# Mutating a minibinder against Tip elongation aberrant protein 1

The starting design was a 77-residue minibinder set against Tip elongation aberrant protein 1 from Thelohanellus kitauei, whose sequence here may represent a single domain. All structures were computer models, and every effect on binding was predicted from them, not measured.

Target: MTSLREFLIIYGGYENSICAECNELWAYNTISDVWKRYKTPIEIKDTPLSSSICSAGNIVYVFGGNSIDDDDYRQTNSVVSFDLNNNRWEILYPHTDDNDENTPPPMCSNLLFYHNGSLYVYGGYHGSCILNKMYKFCLKTSTWSLLSQKGDKPNFDCQLFGTAYDNK

Starting binder: GKSYSVEVSLVLDPRGRVRPRAIPSVDDGAVVAQNRILEQDADIVTVRVRLFDLDLDDDEVTATLVGEAILRMPRPH

The two are predicted to dock like this:
Amino acid sequence: MTSLREFLIIYGGYENSICAECNELWAYNTISDVWKRYKTPIEIKDTPLSSSICSAGNIVYVFGGNSIDDDDYRQTNSVVSFDLNNNRWEILYPHTDDNDENTPPPMCSNLLFYHNGSLYVYGGYHGSCILNKMYKFCLKTSTWSLLSQKGDKPNFDCQLFGTAYDNK
Amino acid sequence: GKSYSVEVSLVLDPRGRVRPRAIPSVDDGAVVAQNRILEQDADIVTVRVRLFDLDLDDDEVTATLVGEAILRMPRPH
């Protein structure tokens, strides 16, 4: 769940269970008290369970998540966006199994936040393995980098909630 | 220094389990909150919330614990 001005945004299933269906984005307009539902095209994303979302401007970003089918278990490391102005979905970075050290593995249940033109991915699960790293996705260049970590260490087996201040 | 706050809420998942949520805030940079249920009964959920400042640089993040609280909250229905 994330918010964007007058909208409250909900995407995915399992832990985002306000809507009954998993592969849908719901937007609640807090001024008009109206819910709108946007189905996610399968060719854009079919891995909605425990995906992470955040927003900046009029764009909702979605990272990671698991497939619905238990017999066809899949995770993704794709980045997709939804533009609230024109209702269009876009793949910003496709899924890959051939990721290097600077690219996050497929995962779910990570923190995602936007800051200063980049998305940040923190924690999460790859399969049953707890991840303890932070990755940065530069929206201008569509490139990943692994951040070196210093200081205190959050407990990575707890869900993380994050935000960043926009310096305008 | 910086100003921090966190709004903590409790929701029920479809199976009726209590899930703590957080909305942290900071007036400069980035911040992360994490919640843990320490105990709960039919009326009260006790939640520990921790808040970490994230100092983000080009290739580096430095996390600093800046707050911790234990909250006794009414169980949602």
């Amino acid at each position: 769940m994330t918010s964007l001005r007058e909208f409250l945004i909900i995407y995915g299933g399992y832990e985002n269970s306000i809507c009954a269906e998993c592969n849908e984005l719901w937007a609640y307009n807090t001024i008009s008290d109206v819910w709108k539902r946007y189905k996610t095209p399968i060719e854009i994303k079919d891995t909605p369970l425990s995906s992470s979302i955040c927003s900046a401007g009029n764009i909702v970003y979605v990272f990671g998540g698991n497939s619905i089918d238990d017999d066809d278990y899949r995770q993704t490391n794709s980045v997709v966006s939804f533009d609230l102005n024109n209702n269009r979905w876009e793949i910003l970075y496709p899924h890959t199994d051939d990721n290097d050290e600077n690219t996050p593995p497929p995962m779910c249940s990570n923190l995602l936040f936007y800051h200063n033109g980049s998305l940040y991915v923190y924690g999460g699960y790859h399969g049953s393995c707890i991840l303890n790293k932070m990755y940065k996705f530069c929206l201008k260049t569509s490139t990943w980098s692994l951040l070196s970590q210093k200081g205190d260490k959050p407990n990575f087996d707890c869900q993380l909630f994050g935000t960043a201040y926009d310096n305008k | 220094g910086k100003s921090y706050s966190v709004e903590v809420s409790l929701v029920l998942d479809p199976r009726g389990r209590v899930r703590p949520r957080a909305i942290p805030s900071v007036d400069d940079g980035a911040v992360v909150a994490q919640n843990r249920i320490l105990e709960q009964d039919a009326d009260i959920v006790t939640v520990r919330v921790r808040l970490f400042d994230l100092d983000l640089d080009d290739d580096e993040v430095t996390a600093t614990l800046v707050g911790e609280a234990i909250l006794r909250m009414p169980r949602p229905h």

Below, residues numbered above 100 belong to the target, and the rest to the binder unless labelled otherwise.

The binder gripped two stretches of target backbone through hydrogen bonds. In strand 3, Val31 and Ala33 paired with the target's Thr163 and Phe161, while strand 5 ran along Ser148 to Asp152. Val32, Leu54 and Leu56 covered a hydrophobic patch around Phe113 and Tyr122, strand 2 rested against Phe161, and Arg36 formed a salt bridge with Asp157. Each step mutated the working design, the best so far, and was compared with it.

## 1. Gln34Glu

Gln34Glu, in strand 3, was predicted to improve binding and entered the working design. Like glutamine, glutamate hydrogen-bonded to the backbone of Asn155 and lay against Cys158 and Leu160. Elsewhere, Arg21 gained a salt bridge with the target's Glu15. The added charge may suit this site, but the unchanged local contacts do not explain the gain.

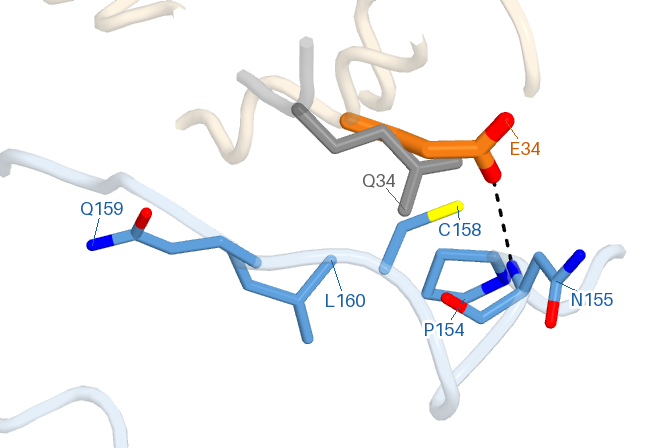
Gln34Glu near Asn155, Cys158 and Leu160, with the old side chain gray, the new one orange and target residues blue. These views use one predicted model apiece and draw its polar contacts as dashes; the text follows the consensus of the predictions, so the two can differ.

## 2. Pro24His

Pro24His came out far behind in the prediction and was discarded. Proline in strand 2 had nestled against Phe161 and Gly162, whereas histidine only grazed Thr163 and Tyr165. The larger, more polar ring probably fitted poorly so close to the target backbone.

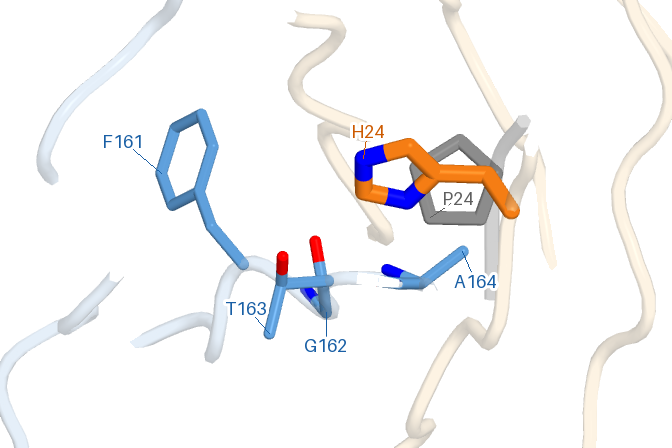
Pro24His beside the target's Phe161, Gly162 and Thr163.

## 3. Pro24Tyr+Thr64His

Pro24Tyr+Thr64His gave a large predicted loss and was dropped. Tyrosine reached Phe161 and Thr163 but left Gly162, and Arg21 and Ile23 lost their hold on Phe161. Position 64, in strand 5, merely brushed Asp152 either way. A disturbed strand 2 seems the likelier cause, although the mutations were not separated.

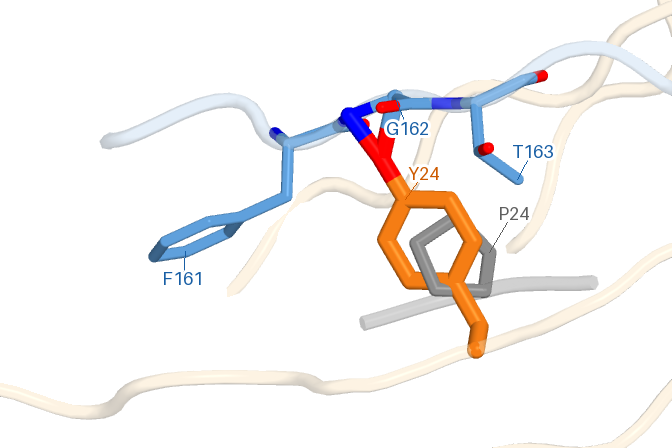
Pro24Tyr with the target's Phe161, Gly162 and Thr163.

## 4. Asp28Trp

Asp28Trp left predicted binding about the same and was not adopted. Both side chains at this loop position only skimmed Tyr165, so the large ring found little to cover. Val26 gained contact with Tyr165 while Ala30 lost Phe113, among shifts that may have cancelled out.

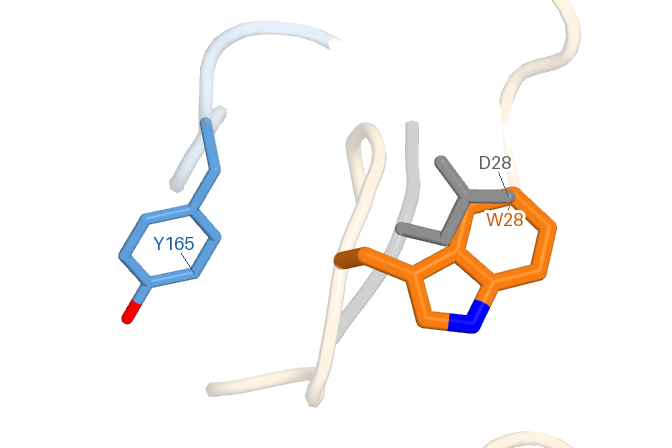
Asp28Trp near the target's Tyr165.

## 5. Ala33Met

Ala33Met came out roughly level in the prediction, so alanine stayed. Methionine preserved the strand 3 backbone bond to Phe161 and added side-chain contact with it. Ala22 also gained that contact but Ile23 lost it, suggesting rearranged packing with little net benefit.

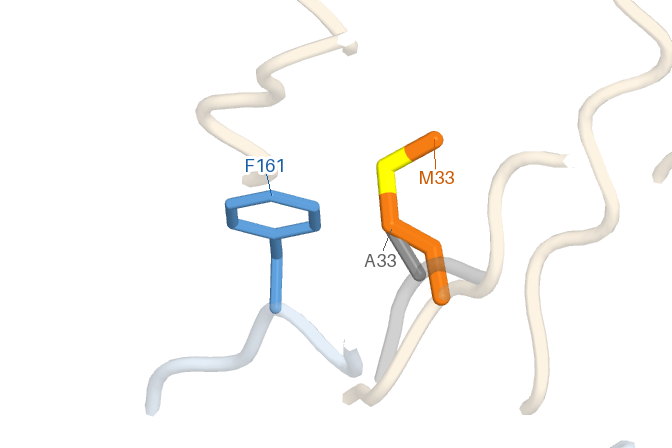
Ala33Met beside the target's Phe161.

## 6. Asn35Leu+Asp59Glu

With Asn35Leu+Asp59Glu the modelled interaction got stronger, and both were carried forward. Asn35 in strand 3 had hardly engaged the target, but leucine lay against Phe161 and made a backbone hydrogen bond with Gln159. Loop residue 59 kept its backbone bonds to Ser148, while neighbouring Asp58 gained a salt bridge with Lys136. A hydrophobic side chain meeting an aromatic ring is a plausible source of the gain, though this step did not isolate it.

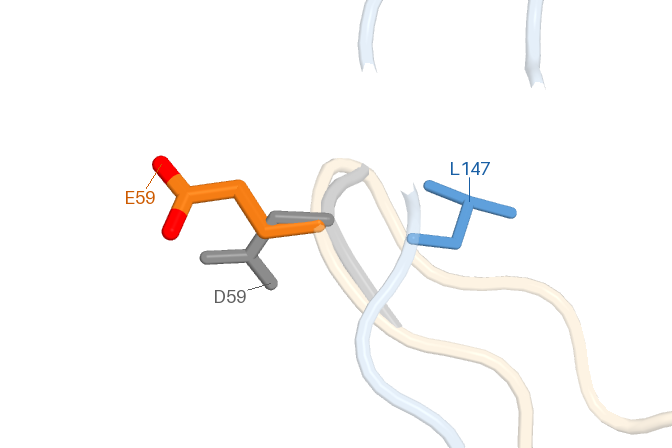
Asp59Glu next to the target's Leu147.

## 7. Asp58Glu+Ala63Lys

Asp58Glu+Ala63Lys was predicted to impair binding severely and was rejected. Loop residue 58 traded its salt bridge with Lys136 for a backbone hydrogen bond. Lys63 kept the strand 5 pairing and added hydrogen bonds to Tyr122 and Gln149. These may not have repaid the cost of confining a long, charged side chain, but either mutation could be responsible.

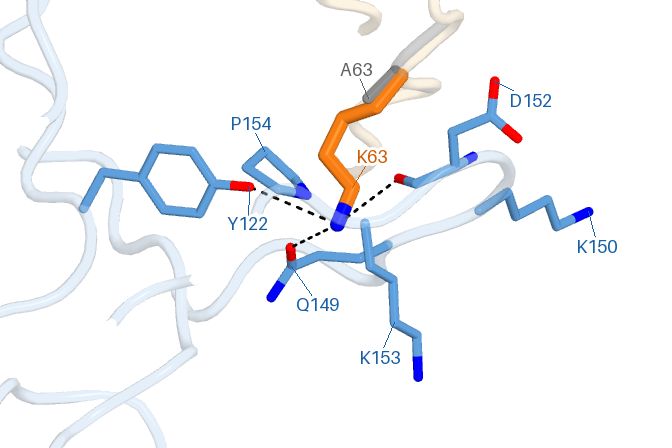
Ala63Lys among the target's Tyr122, Gln149 and Asp152.

## 8. Asp28Val+Gly29Glu

The Asp28Val+Gly29Glu variant was predicted to bind more weakly and was set aside. Val28 stayed at the fringe of the interface, and Glu29 retained glycine's backbone bond to Tyr165, but adjacent Ala30 lost contact with Phe113. Glycine allows backbone shapes that other residues resist, which may matter in this loop.

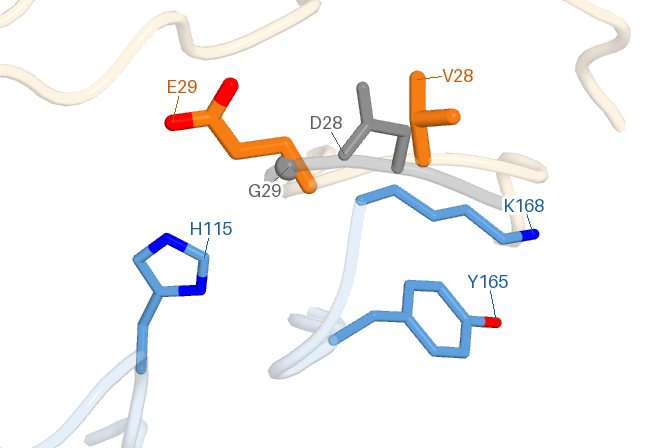
Asp28Val+Gly29Glu near the target's His115, Tyr165 and Lys168.

## 9. Asp28Trp+Glu59Asp

Asp28Trp+Glu59Asp came out ahead in the prediction and became the working design. Tryptophan now leaned on Lys168, whose long side chain can suit an aromatic face. Val26 met Tyr165, and the Pro24 backbone bonded to Thr163. The restored Asp59 kept its backbone pairing with Ser148, although Asp58 lost its salt bridge. Since Asp28Trp made little difference in step 4, its value may depend on context, or the reversion may have contributed.

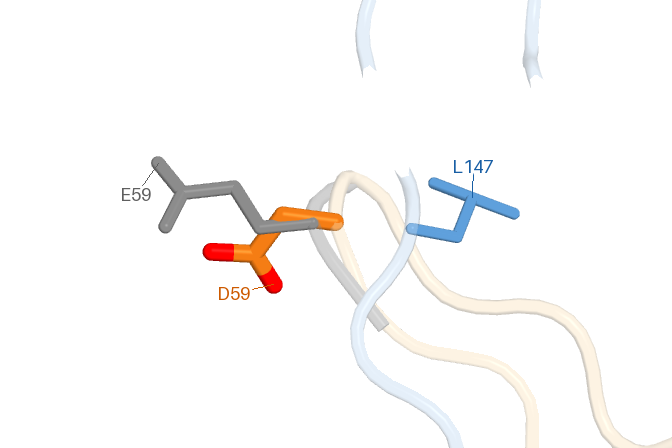
Glu59Asp next to the target's Leu147.

## 10. Glu34Ala+Arg36Gln

Glu34Ala+Arg36Gln brought a large predicted loss and was not kept. In strand 3, Glu34 had hydrogen-bonded to Asn155 and Arg36 had paired with Asp157. Alanine cannot make that side-chain bond, nor glutamine a salt bridge. The variant could not be placed reliably on the target, so this explanation rests on the old contacts alone.

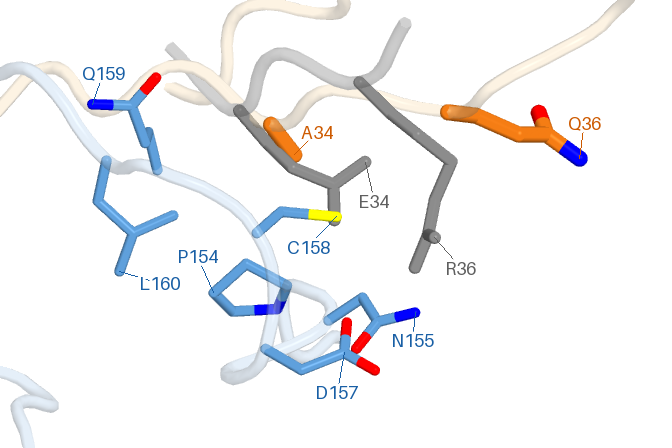
Glu34Ala+Arg36Gln laid onto the working design's pose, near the target's Asn155, Asp157 and Cys158.

## 11. Gly29Glu

Gly29Glu alone made the modelled interaction much weaker, and glycine stayed. Glutamate reached His115 and kept the backbone bond to Tyr165, but the one to Lys168 disappeared, as did the bond from Pro24 to Thr163. Together with step 8, this suggests that the loop benefits from glycine's small size or flexibility.

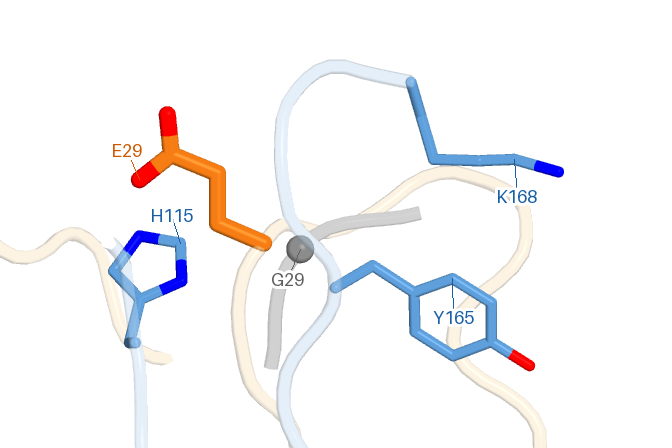
Gly29Glu with the target's His115, Tyr165 and Lys168.

## 12. Pro24Leu+Glu34Gln

Pro24Leu+Glu34Gln fell far behind in the prediction and was discarded. Leucine still touched Phe161 and Gly162 but lacked proline's backbone bond to Thr163, and Gln34 made no hydrogen bond to Asn155 here. Both changes may have cost something, since the second undid step 1.

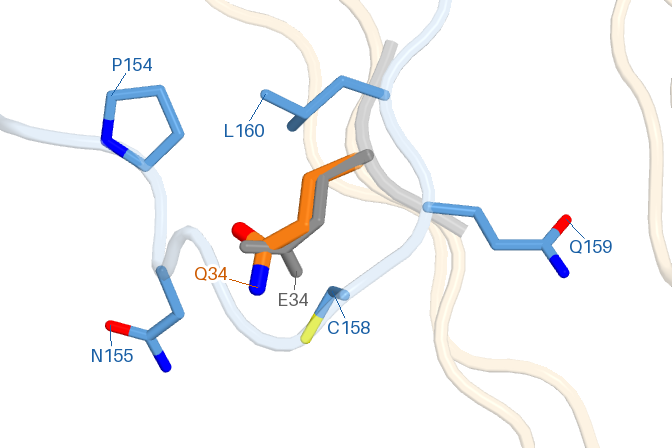
Glu34Gln near the target's Asn155, Cys158 and Leu160.

## 13. Pro24Ile+Val26Ala

Pro24Ile+Val26Ala, both in strand 2, was predicted to impair binding and was dropped. Isoleucine, like leucine, lay along Phe161 to Thr163 without the backbone bond. Ala26 exchanged valine's packing against Tyr165 for a backbone hydrogen bond. Hydrophobicity alone seemed not to replace proline's shape, though the smaller residue 26 may share the blame.

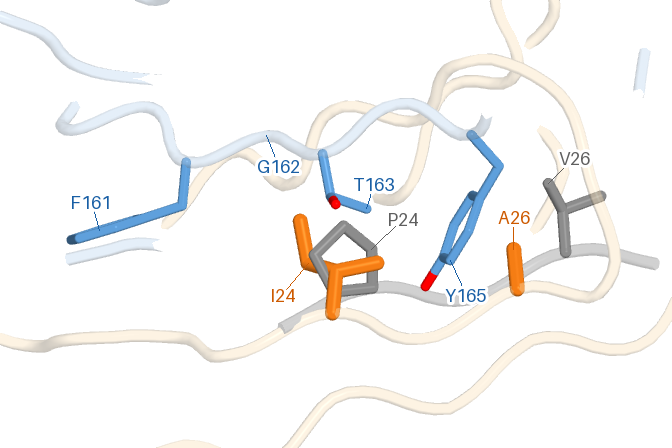
Pro24Ile+Val26Ala along the target's Phe161, Gly162, Thr163 and Tyr165.

## 14. Leu54Arg+Asp58Gln

For Leu54Arg+Asp58Gln the predicted loss was large, and neither was retained. Leu54 in strand 4 had rested on Phe113, and the Asp58 backbone had bonded to Lys136. No dependable binding arrangement emerged, so the new contacts are unknown. Putting a charge into the hydrophobic patch is a likely but unproven cause.

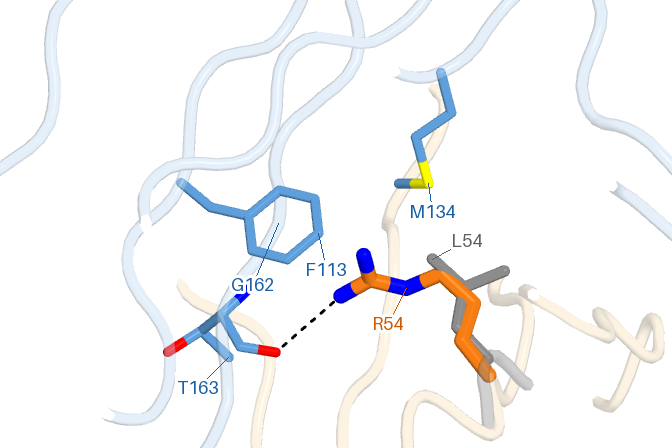
Leu54Arg near the target's Phe113 and Met134.

## 15. Val26Ala+Phe52Tyr

Val26Ala+Phe52Tyr weakened the modelled interaction and was set aside. Tyr52 in strand 4 covered Asp152, Lys153 and Pro154 just as phenylalanine had, with no new bond for its hydroxyl. Ala26 again gave up packing against Tyr165. Both variants containing it lost ground, hinting that valine's bulk is useful, though it was never tested alone.

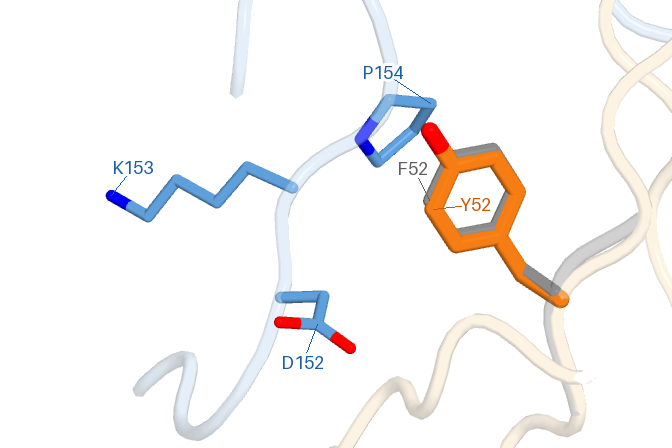
Phe52Tyr against the target's Asp152, Lys153 and Pro154.

## 16. Ala63Trp

Ala63Trp came out behind in the prediction and was rejected. Tryptophan kept the backbone bonds to Lys150 and Asp152, hydrogen-bonded to Gln149 and pressed against Tyr122 and Pro154. However, Val32 lost Tyr122 and Leu56 lost Phe113. The bulky ring apparently won its contacts at the expense of existing packing.

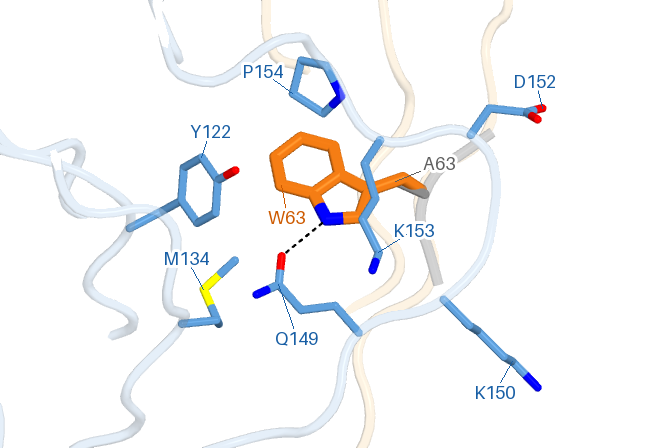
Ala63Trp among the target's Tyr122, Gln149, Asp152 and Pro154.

## 17. Asp59Glu+Ala63Trp

The Asp59Glu+Ala63Trp variant was predicted to bind more weakly, leaving the working design unchanged. Tryptophan made the same contacts as in step 16, with the same losses at Val32 and Leu56. Glu59 lost the backbone bond to Ser148 and only grazed Leu147, offering no evident rescue.

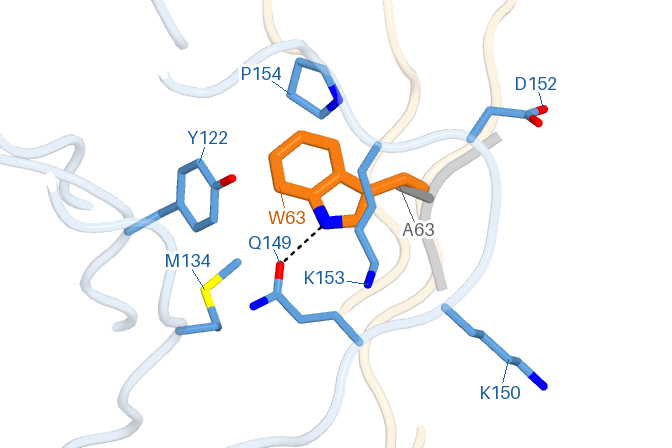
Ala63Trp with the target's Tyr122, Met134, Gln149 and Asp152.

## 18. Asp13Val+Ala33Val

Asp13Val+Ala33Val produced a large predicted loss and was dropped. Position 13 in strand 1 remained peripheral, and Val33 kept its backbone bond to Phe161. Binder Pro14 lost the target's Tyr14, and Pro24 lost its bond to Thr163. Methionine had been tolerated at position 33, so size alone is an unlikely cause, and these modest shifts do not fully explain the result.

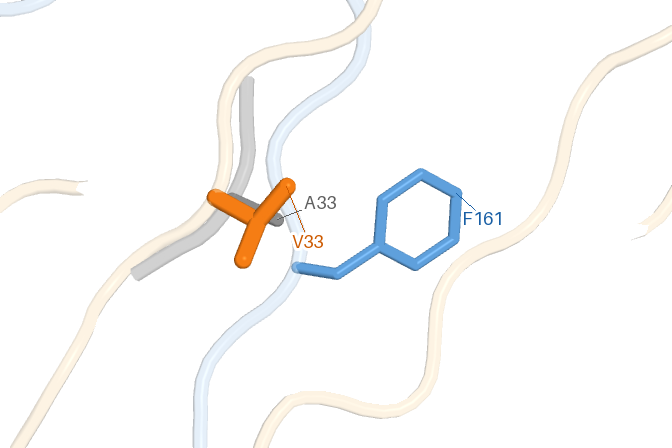
Ala33Val beside the target's Phe161.

## The resulting design

The best design came from step 9. It carried Asp28Trp+Gln34Glu+Asn35Leu relative to the start and was predicted to bind much more tightly, with a confidently modelled interface.

Final binder: GKSYSVEVSLVLDPRGRVRPRAIPSVDWGAVVAELRILEQDADIVTVRVRLFDLDLDDDEVTATLVGEAILRMPRPH

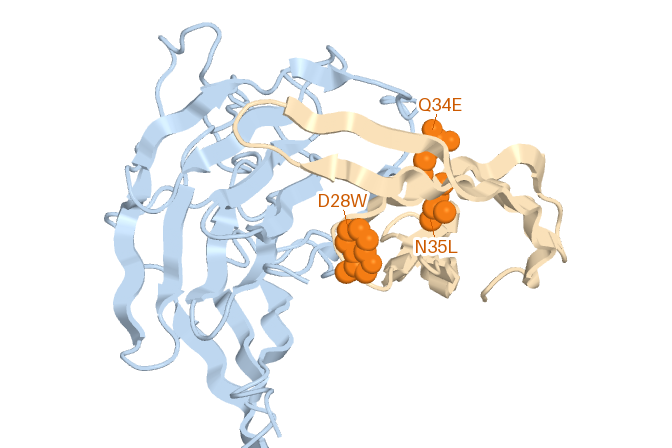
The final complex, with the target pale blue, the binder pale orange and side chains that differ from the start as orange spheres.

## What this target wants

The predictions favor a binder whose strands 3 and 5 pair with the target backbone at Gln159 to Thr163 and Ser148 to Asp152. They favor hydrophobic residues at binder positions 32, 54 and 56 over the patch around Phe113 and Tyr122, leucine at 35 against Phe161, and phenylalanine at 52 by Pro154. At the polar loop, they prefer glutamate at 34 by Asn155 and arginine at 36 opposite Asp157. Valine at 26 and tryptophan at 28 appear to suit Tyr165 and Lys168. Several of these preferences rest on paired mutations or on contacts alone.

The predictions also favor keeping Pro24, Gly29 and Ala63, since every variant that enlarged one of them fell behind, even when it added contacts. They argue against bulk at those sites, charge in the hydrophobic patch, and removing the polar contacts at 34 and 36 together.